# Designing a minibinder against a DUF4268 domain-containing protein

Target, a DUF4268 domain-containing protein from Bacteroidota: MYSRAETTKIRTEFWIAFGQYMKPVPNAQGRKINWPNYKTGIKDIYFRMRAERGFASIGIELGHADPELQELFFDQFKELKNLLKASLGEEWEWRLHALNEFGQPISKIEKIYPGLNVMEKEDWPKIISFLKPRIIALDEFWDNVKPGFEDF

Starting binder, 75 residues: GRVEKAAEELREVLKKYKGKGDLESLLATRDELREIAEKYGLPVKVIAYIFDDLSDEADDPEDPGQRIYNILAYE

The target site combined a helix bearing Arg4, Thr8, Arg11, Thr12, Trp15 and Ile16, a loop running through Pro36, Asn37, Lys39 and Asp44, a strand carrying Tyr46 and Arg48, and another loop presenting Phe102. The binder's helix 2 lay against the target helix, its helix 3 faced the loops and strand, and its helix 4 reached helix, loop and strand together.

All structures and binding outcomes described here were computed rather than measured.

## 1. L23Y

Binder Leu23, in helix 2, rested against target Thr12, Glu13 and Ile16. The prediction for L23Y was a large loss of binding. The variant could not be placed reliably, so it is only an inference that the aromatic ring was too bulky for this spot.

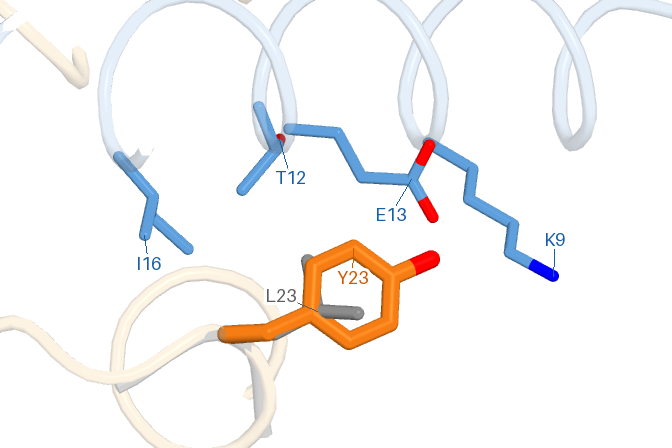
L23Y near target Thr12, Glu13 and Ile16, with the old side chain gray, the new one orange and target residues blue. Dashes in these pictures mark polar contacts in a single prediction; the text goes by what most predictions agree on, which may be fewer bonds.

## 2. L23V/L26V

Binder Leu23 and Leu26 both touched target Thr12 and Ile16. With valine at both positions, predicted affinity decreased relative to the starting design. The modelled arrangement was uncertain, but valine is shorter than leucine and less comfortable in a helix, and either property may have mattered.

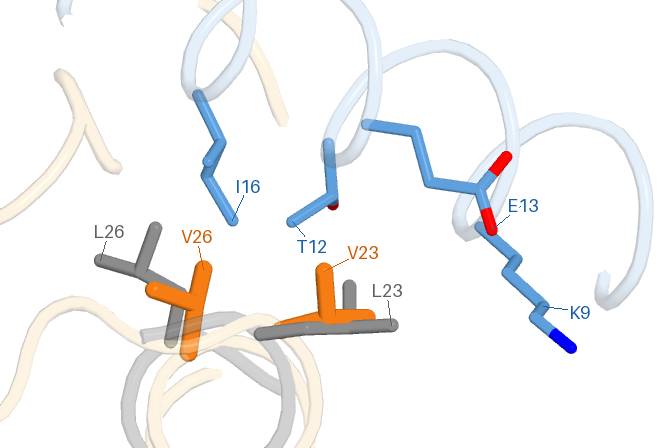
L23V/L26V beside target Lys9, Thr12, Glu13 and Ile16.

## 3. R67I

Binder Arg67, in helix 4, lay against target Trp15 and Pro36. In the calculations, R67I appeared to boost binding greatly, and this became the best design so far. Ile67 kept both contacts and added packing and a backbone hydrogen bond with target Asn37. A compact hydrophobic group probably suited the tryptophan and proline rings better than a long, charged one.

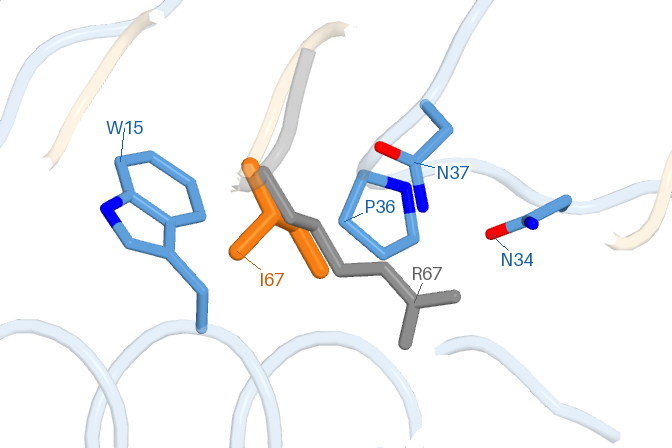
R67I among target Trp15, Pro36 and Asn37.

## 4. G21F

Binder Gly21, in a loop, only grazed target Ile16. Following G21F, the complex was predicted to be more stable, and the mutation was kept alongside R67I. Phe21 leaned on target Asn37, while binder Pro61 and Asp63 gained backbone hydrogen bonds to target Asn37 and Lys39, respectively. The ring plausibly supplied contact surface that glycine could not.

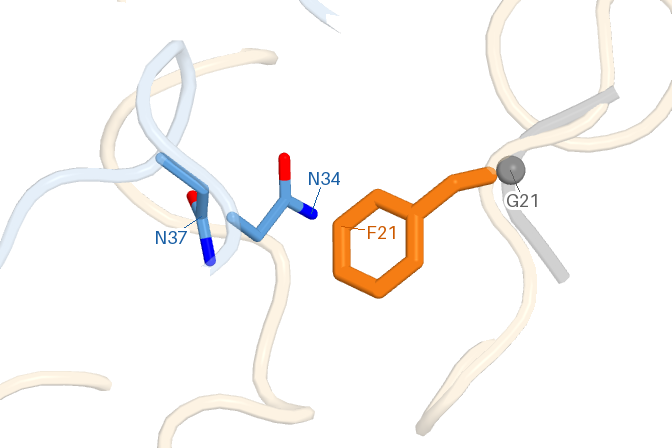
G21F near target Asn34 and Asn37.

## 5. Q66Y

Binder Gln66, in helix 4, touched target Asn37 and hydrogen-bonded to target Arg48 and the backbone of Tyr38 and Phe47. The binder with Q66Y was predicted to fall far short of the best design so far. Tyr66 contacted target Asn37 and Arg48 and bonded to the Met49 backbone, but the bonds to Tyr38, Phe47 and Arg48 disappeared. A hydroxyl on a rigid ring apparently could not replace an amide's separate donor and acceptor groups.

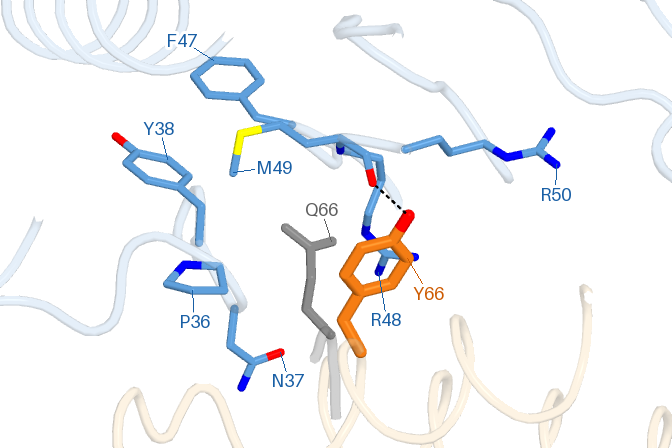
Q66Y among target Asn37, Tyr38, Phe47, Arg48 and Met49.

## 6. Q66F

The same binder glutamine, with its hydrogen bonds to the target loop and strand, was next replaced by phenylalanine. Modelling Q66F suggested much poorer binding. Phe66 sat against target Pro36, Asn37 and Arg48, but its side chain could not hydrogen-bond. Both aromatic variants implied that polar bonding mattered more here than added surface.

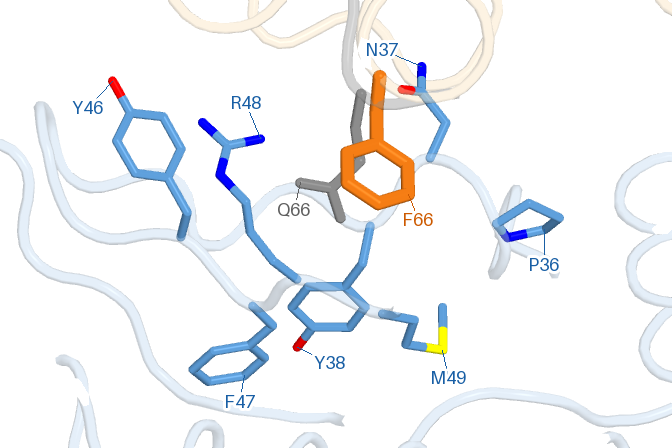
Q66F among target Pro36, Asn37 and Arg48.

## 7. V46E/N70Y

Binder Val46, in helix 3, touched target Phe102, while binder Asn70, in helix 4, met target Arg11, Trp15 and the Pro36 backbone. The computed result for V46E/N70Y was a loss of binding. Glu46 scarcely reached target Phe102, whereas Tyr70 gained contacts along target Phe47, Arg48 and Met49. Lost hydrophobic contact or crowding by tyrosine could have been responsible, and neither mutation was tried alone.

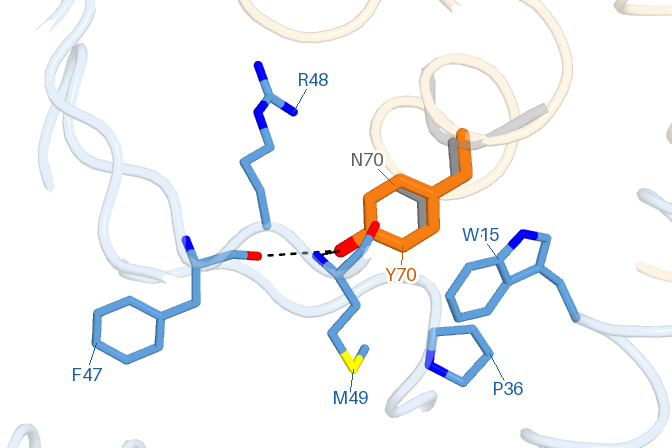
N70Y beside target Trp15, Pro36, Phe47, Arg48 and Met49.

## 8. R30I/D53K

Binder Arg30, in helix 2, touched target Thr8 and lay near the similarly charged Arg4. Binder Asp53, in helix 3, paired with target Lys43 but sat close to Asp44. The R30I/D53K variant's predicted affinity increased, and both mutations were carried forward.

Ile30 still touched target Thr8, and Lys53 formed a salt bridge with target Asp44 and a hydrogen bond to the Gly63 backbone. Each mutation removed a like-charge pairing, which may explain the gain, though their shares could not be separated.

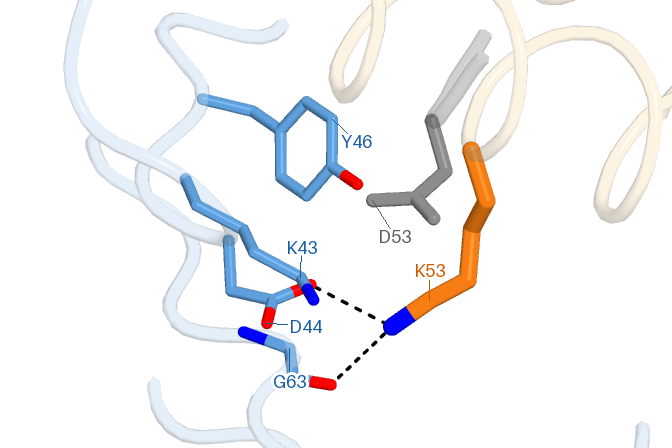
D53K near target Lys43, Asp44, Tyr46 and Gly63.

## 9. Y69Q

Binder Tyr69, in helix 4, lay against target Arg48. In the model, Y69Q appeared to compromise binding. Gln69 only brushed target Arg48 and Arg50, suggesting that the broad aromatic face had supported the arginine better than a flexible amide could.

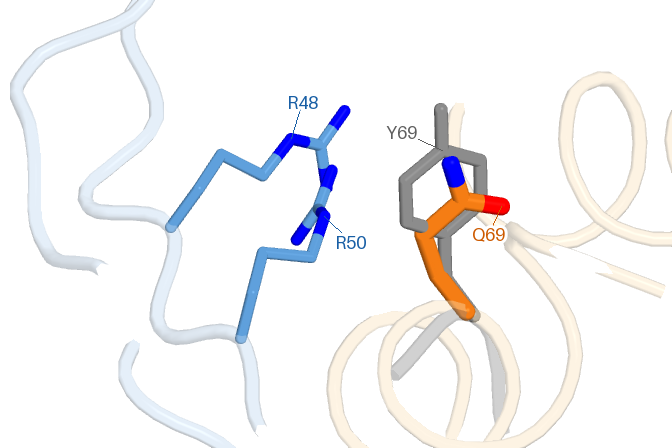
Y69Q beside target Arg48 and Arg50.

## 10. D52Q/K53F

In helix 3, binder Asp52 and Lys53 formed salt bridges with target Arg48 and Asp44, respectively. Following D52Q/K53F, the complex was predicted to be about equally stable, and the pair was not kept. Gln52 hydrogen-bonded to target Tyr46 and Arg48, and Phe53 rested on target Lys43. New salt bridges from binder Lys45 and Asp56 to target Glu101 and Lys39 may have helped offset those lost.

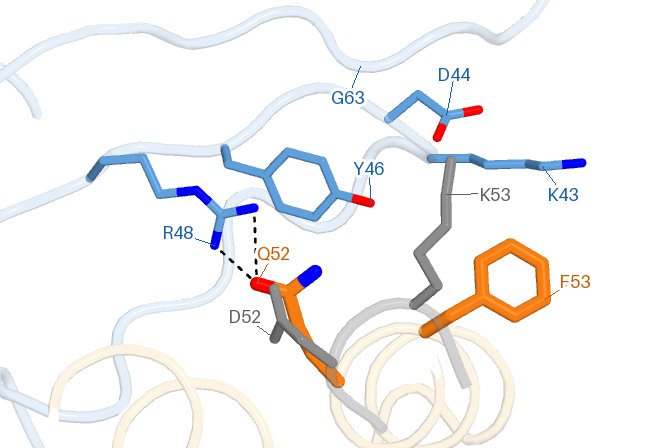
D52Q/K53F near target Lys43, Asp44, Tyr46 and Arg48.

## 11. R34A/I71N

Binder Arg34, in helix 2, touched target Arg4 despite their like charges and hydrogen-bonded to Thr8. Binder Ile71, in helix 4, nestled against target Arg11 and Thr12. Modelling R34A/I71N suggested poorer binding. Ala34 had no lasting target contact, while Asn71 added hydrogen bonds to target Thr12. These apparently did not repay the loss of the arginine's reach, the isoleucine's hydrophobic surface, or both.

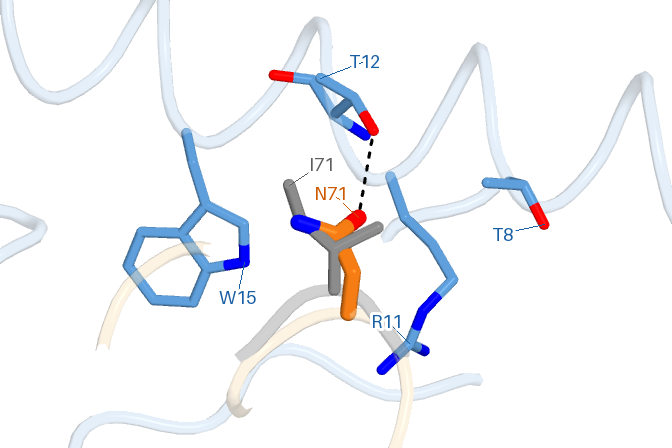
I71N among target Thr8, Arg11, Thr12 and Trp15.

## 12. S55D/I67V

Binder Ser55, in helix 3, hydrogen-bonded to target Lys39, and binder Ile67 touched target Trp15, Pro36 and Asn37. The prediction for S55D/I67V was a loss of binding. Asp55 made a salt bridge with target Lys39 and Val67 kept the same partners, so these contacts did not explain the result. Looser packing by valine or the cost of stripping water from aspartate might have contributed.

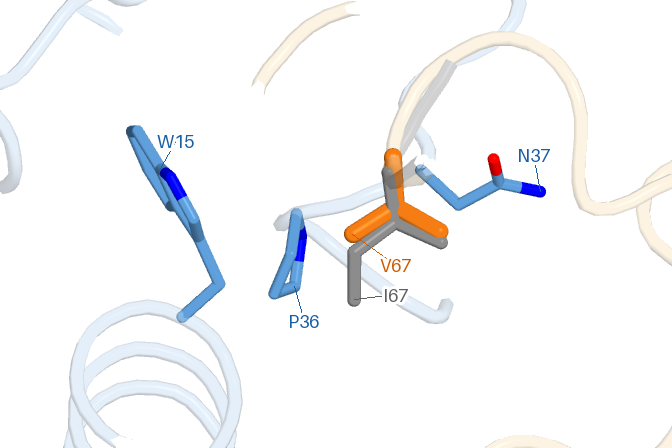
I67V beside target Trp15, Pro36 and Asn37.

## 13. E57D

Binder Glu57 made only glancing contact with target Lys43. The E57D variant's predicted affinity was roughly maintained, and the best design so far stayed unchanged. Asp57 formed a salt bridge with that lysine, perhaps worth little because water competes well for peripheral charges.

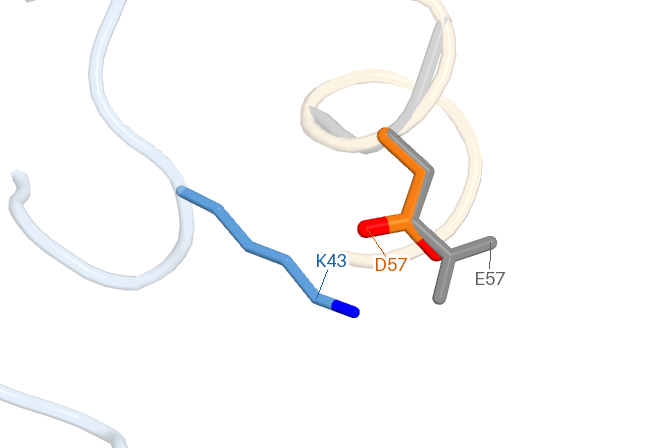
E57D beside target Lys43.

## 14. I71Q

Binder Ile71, seated against target Arg11 and Thr12, was now mutated alone. In the calculations, I71Q appeared to weaken binding. Gln71 hydrogen-bonded to the backbone of target Thr12 but no longer packed against that residue, suggesting that nonpolar contact was the more valuable interaction.

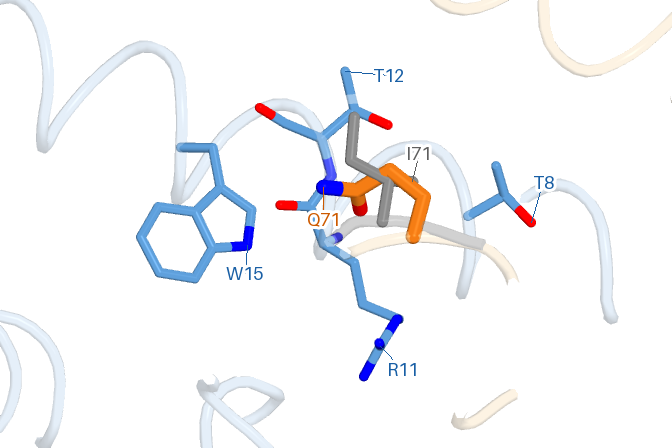
I71Q near target Arg11 and Thr12.

## 15. I30K

Binder Ile30 rested on target Thr8. Following I30K, the complex was predicted to be far less stable. Lys30 still reached that threonine, but binder Leu27 lost contact with it, and binder Ile71 lost its packing against target Arg11. Restoring a positive charge near target Arg4, where the starting arginine had been, was a likely cause.

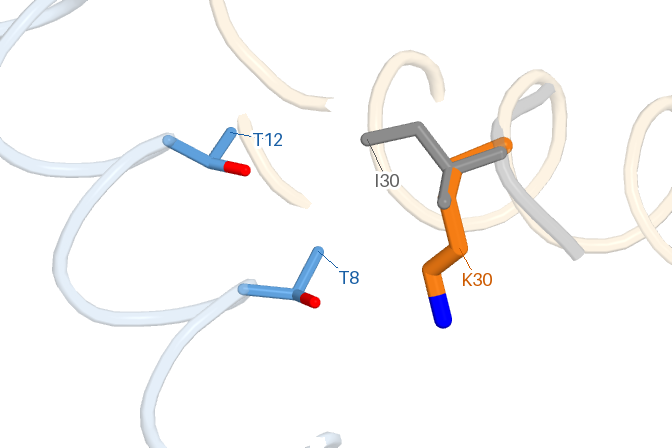
I30K beside target Thr8 and Thr12.

## 16. R34W/G65Y

Binder Arg34 contacted target Arg4 and Thr8, while binder Gly65, in helix 4, skimmed target Asn37 and Lys39. The binder with R34W/G65Y was predicted to underperform the best design so far by a wide margin. Trp34 touched target Arg4 but lacked the bond to Thr8. Tyr65 gained a backbone hydrogen bond to target Asn37, yet binder Pro61 and Asp63 lost theirs to target Asn37 and Lys39, respectively. Either bulky ring could have disturbed the fit.

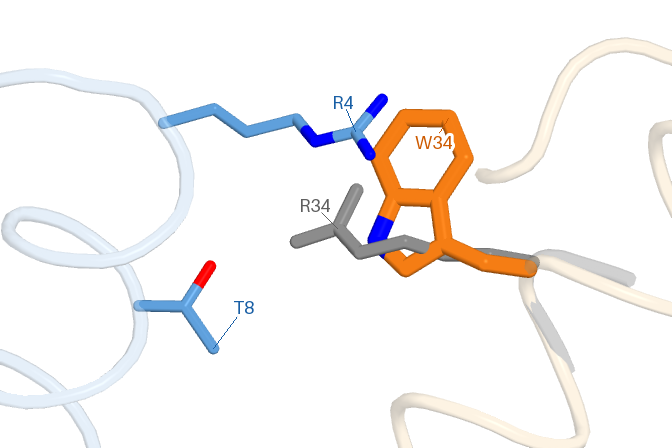
R34W near target Arg4 and Thr8.

## 17. I71Y

Binder Ile71, lying against target Arg11 and Thr12, was exchanged for tyrosine. Modelling I71Y suggested far poorer binding. Tyr71 left target Thr12 and instead touched and hydrogen-bonded to Thr8, which lost a bond from binder Glu75. The ring was probably too large for the space isoleucine had filled.

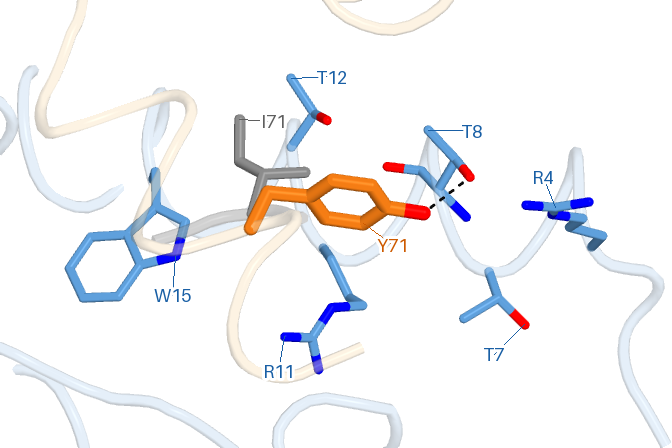
I71Y among target Thr8, Arg11 and Thr12.

## The best design and what the target wants

The best design overall was variant 8, which carried G21F/R30I/D53K/R67I and was predicted, with a confidently modelled interface, to bind far better than the starting binder.

Final sequence: GRVEKAAEELREVLKKYKGKFDLESLLATIDELREIAEKYGLPVKVIAYIFDKLSDEADDPEDPGQIIYNILAYE

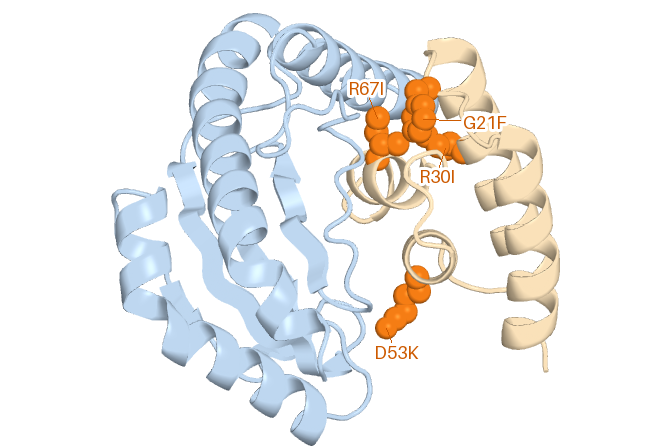
The whole final complex, with the target pale blue, the binder pale orange and the side chains that differ from the start as orange spheres.

In the binder's helix 4, the predictions favored isoleucine at 67 against target Trp15 and Pro36, glutamine at 66 for hydrogen bonding, tyrosine at 69 against target Arg48, and isoleucine at 71 against target Arg11 and Thr12. Along the target helix they favored medium-sized aliphatic side chains: leucine at binder 23, probably also at 26, and isoleucine at 30. Phenylalanine at binder 21 added useful contact with target Asn37.

The charged patch around helix 3 was more permissive. Binder Lys53 complemented target Asp44, but a variant uncharged at 52 and 53 did about as well, and either acidic residue served at 57.

The predictions argued against aromatic rings at binder 23, 66 and 71, a polar amide at 71, and positive charge at 30. Overall, they favored keeping snug nonpolar contacts and the bonds of binder Gln66 over adding new hydrogen bonds or salt bridges.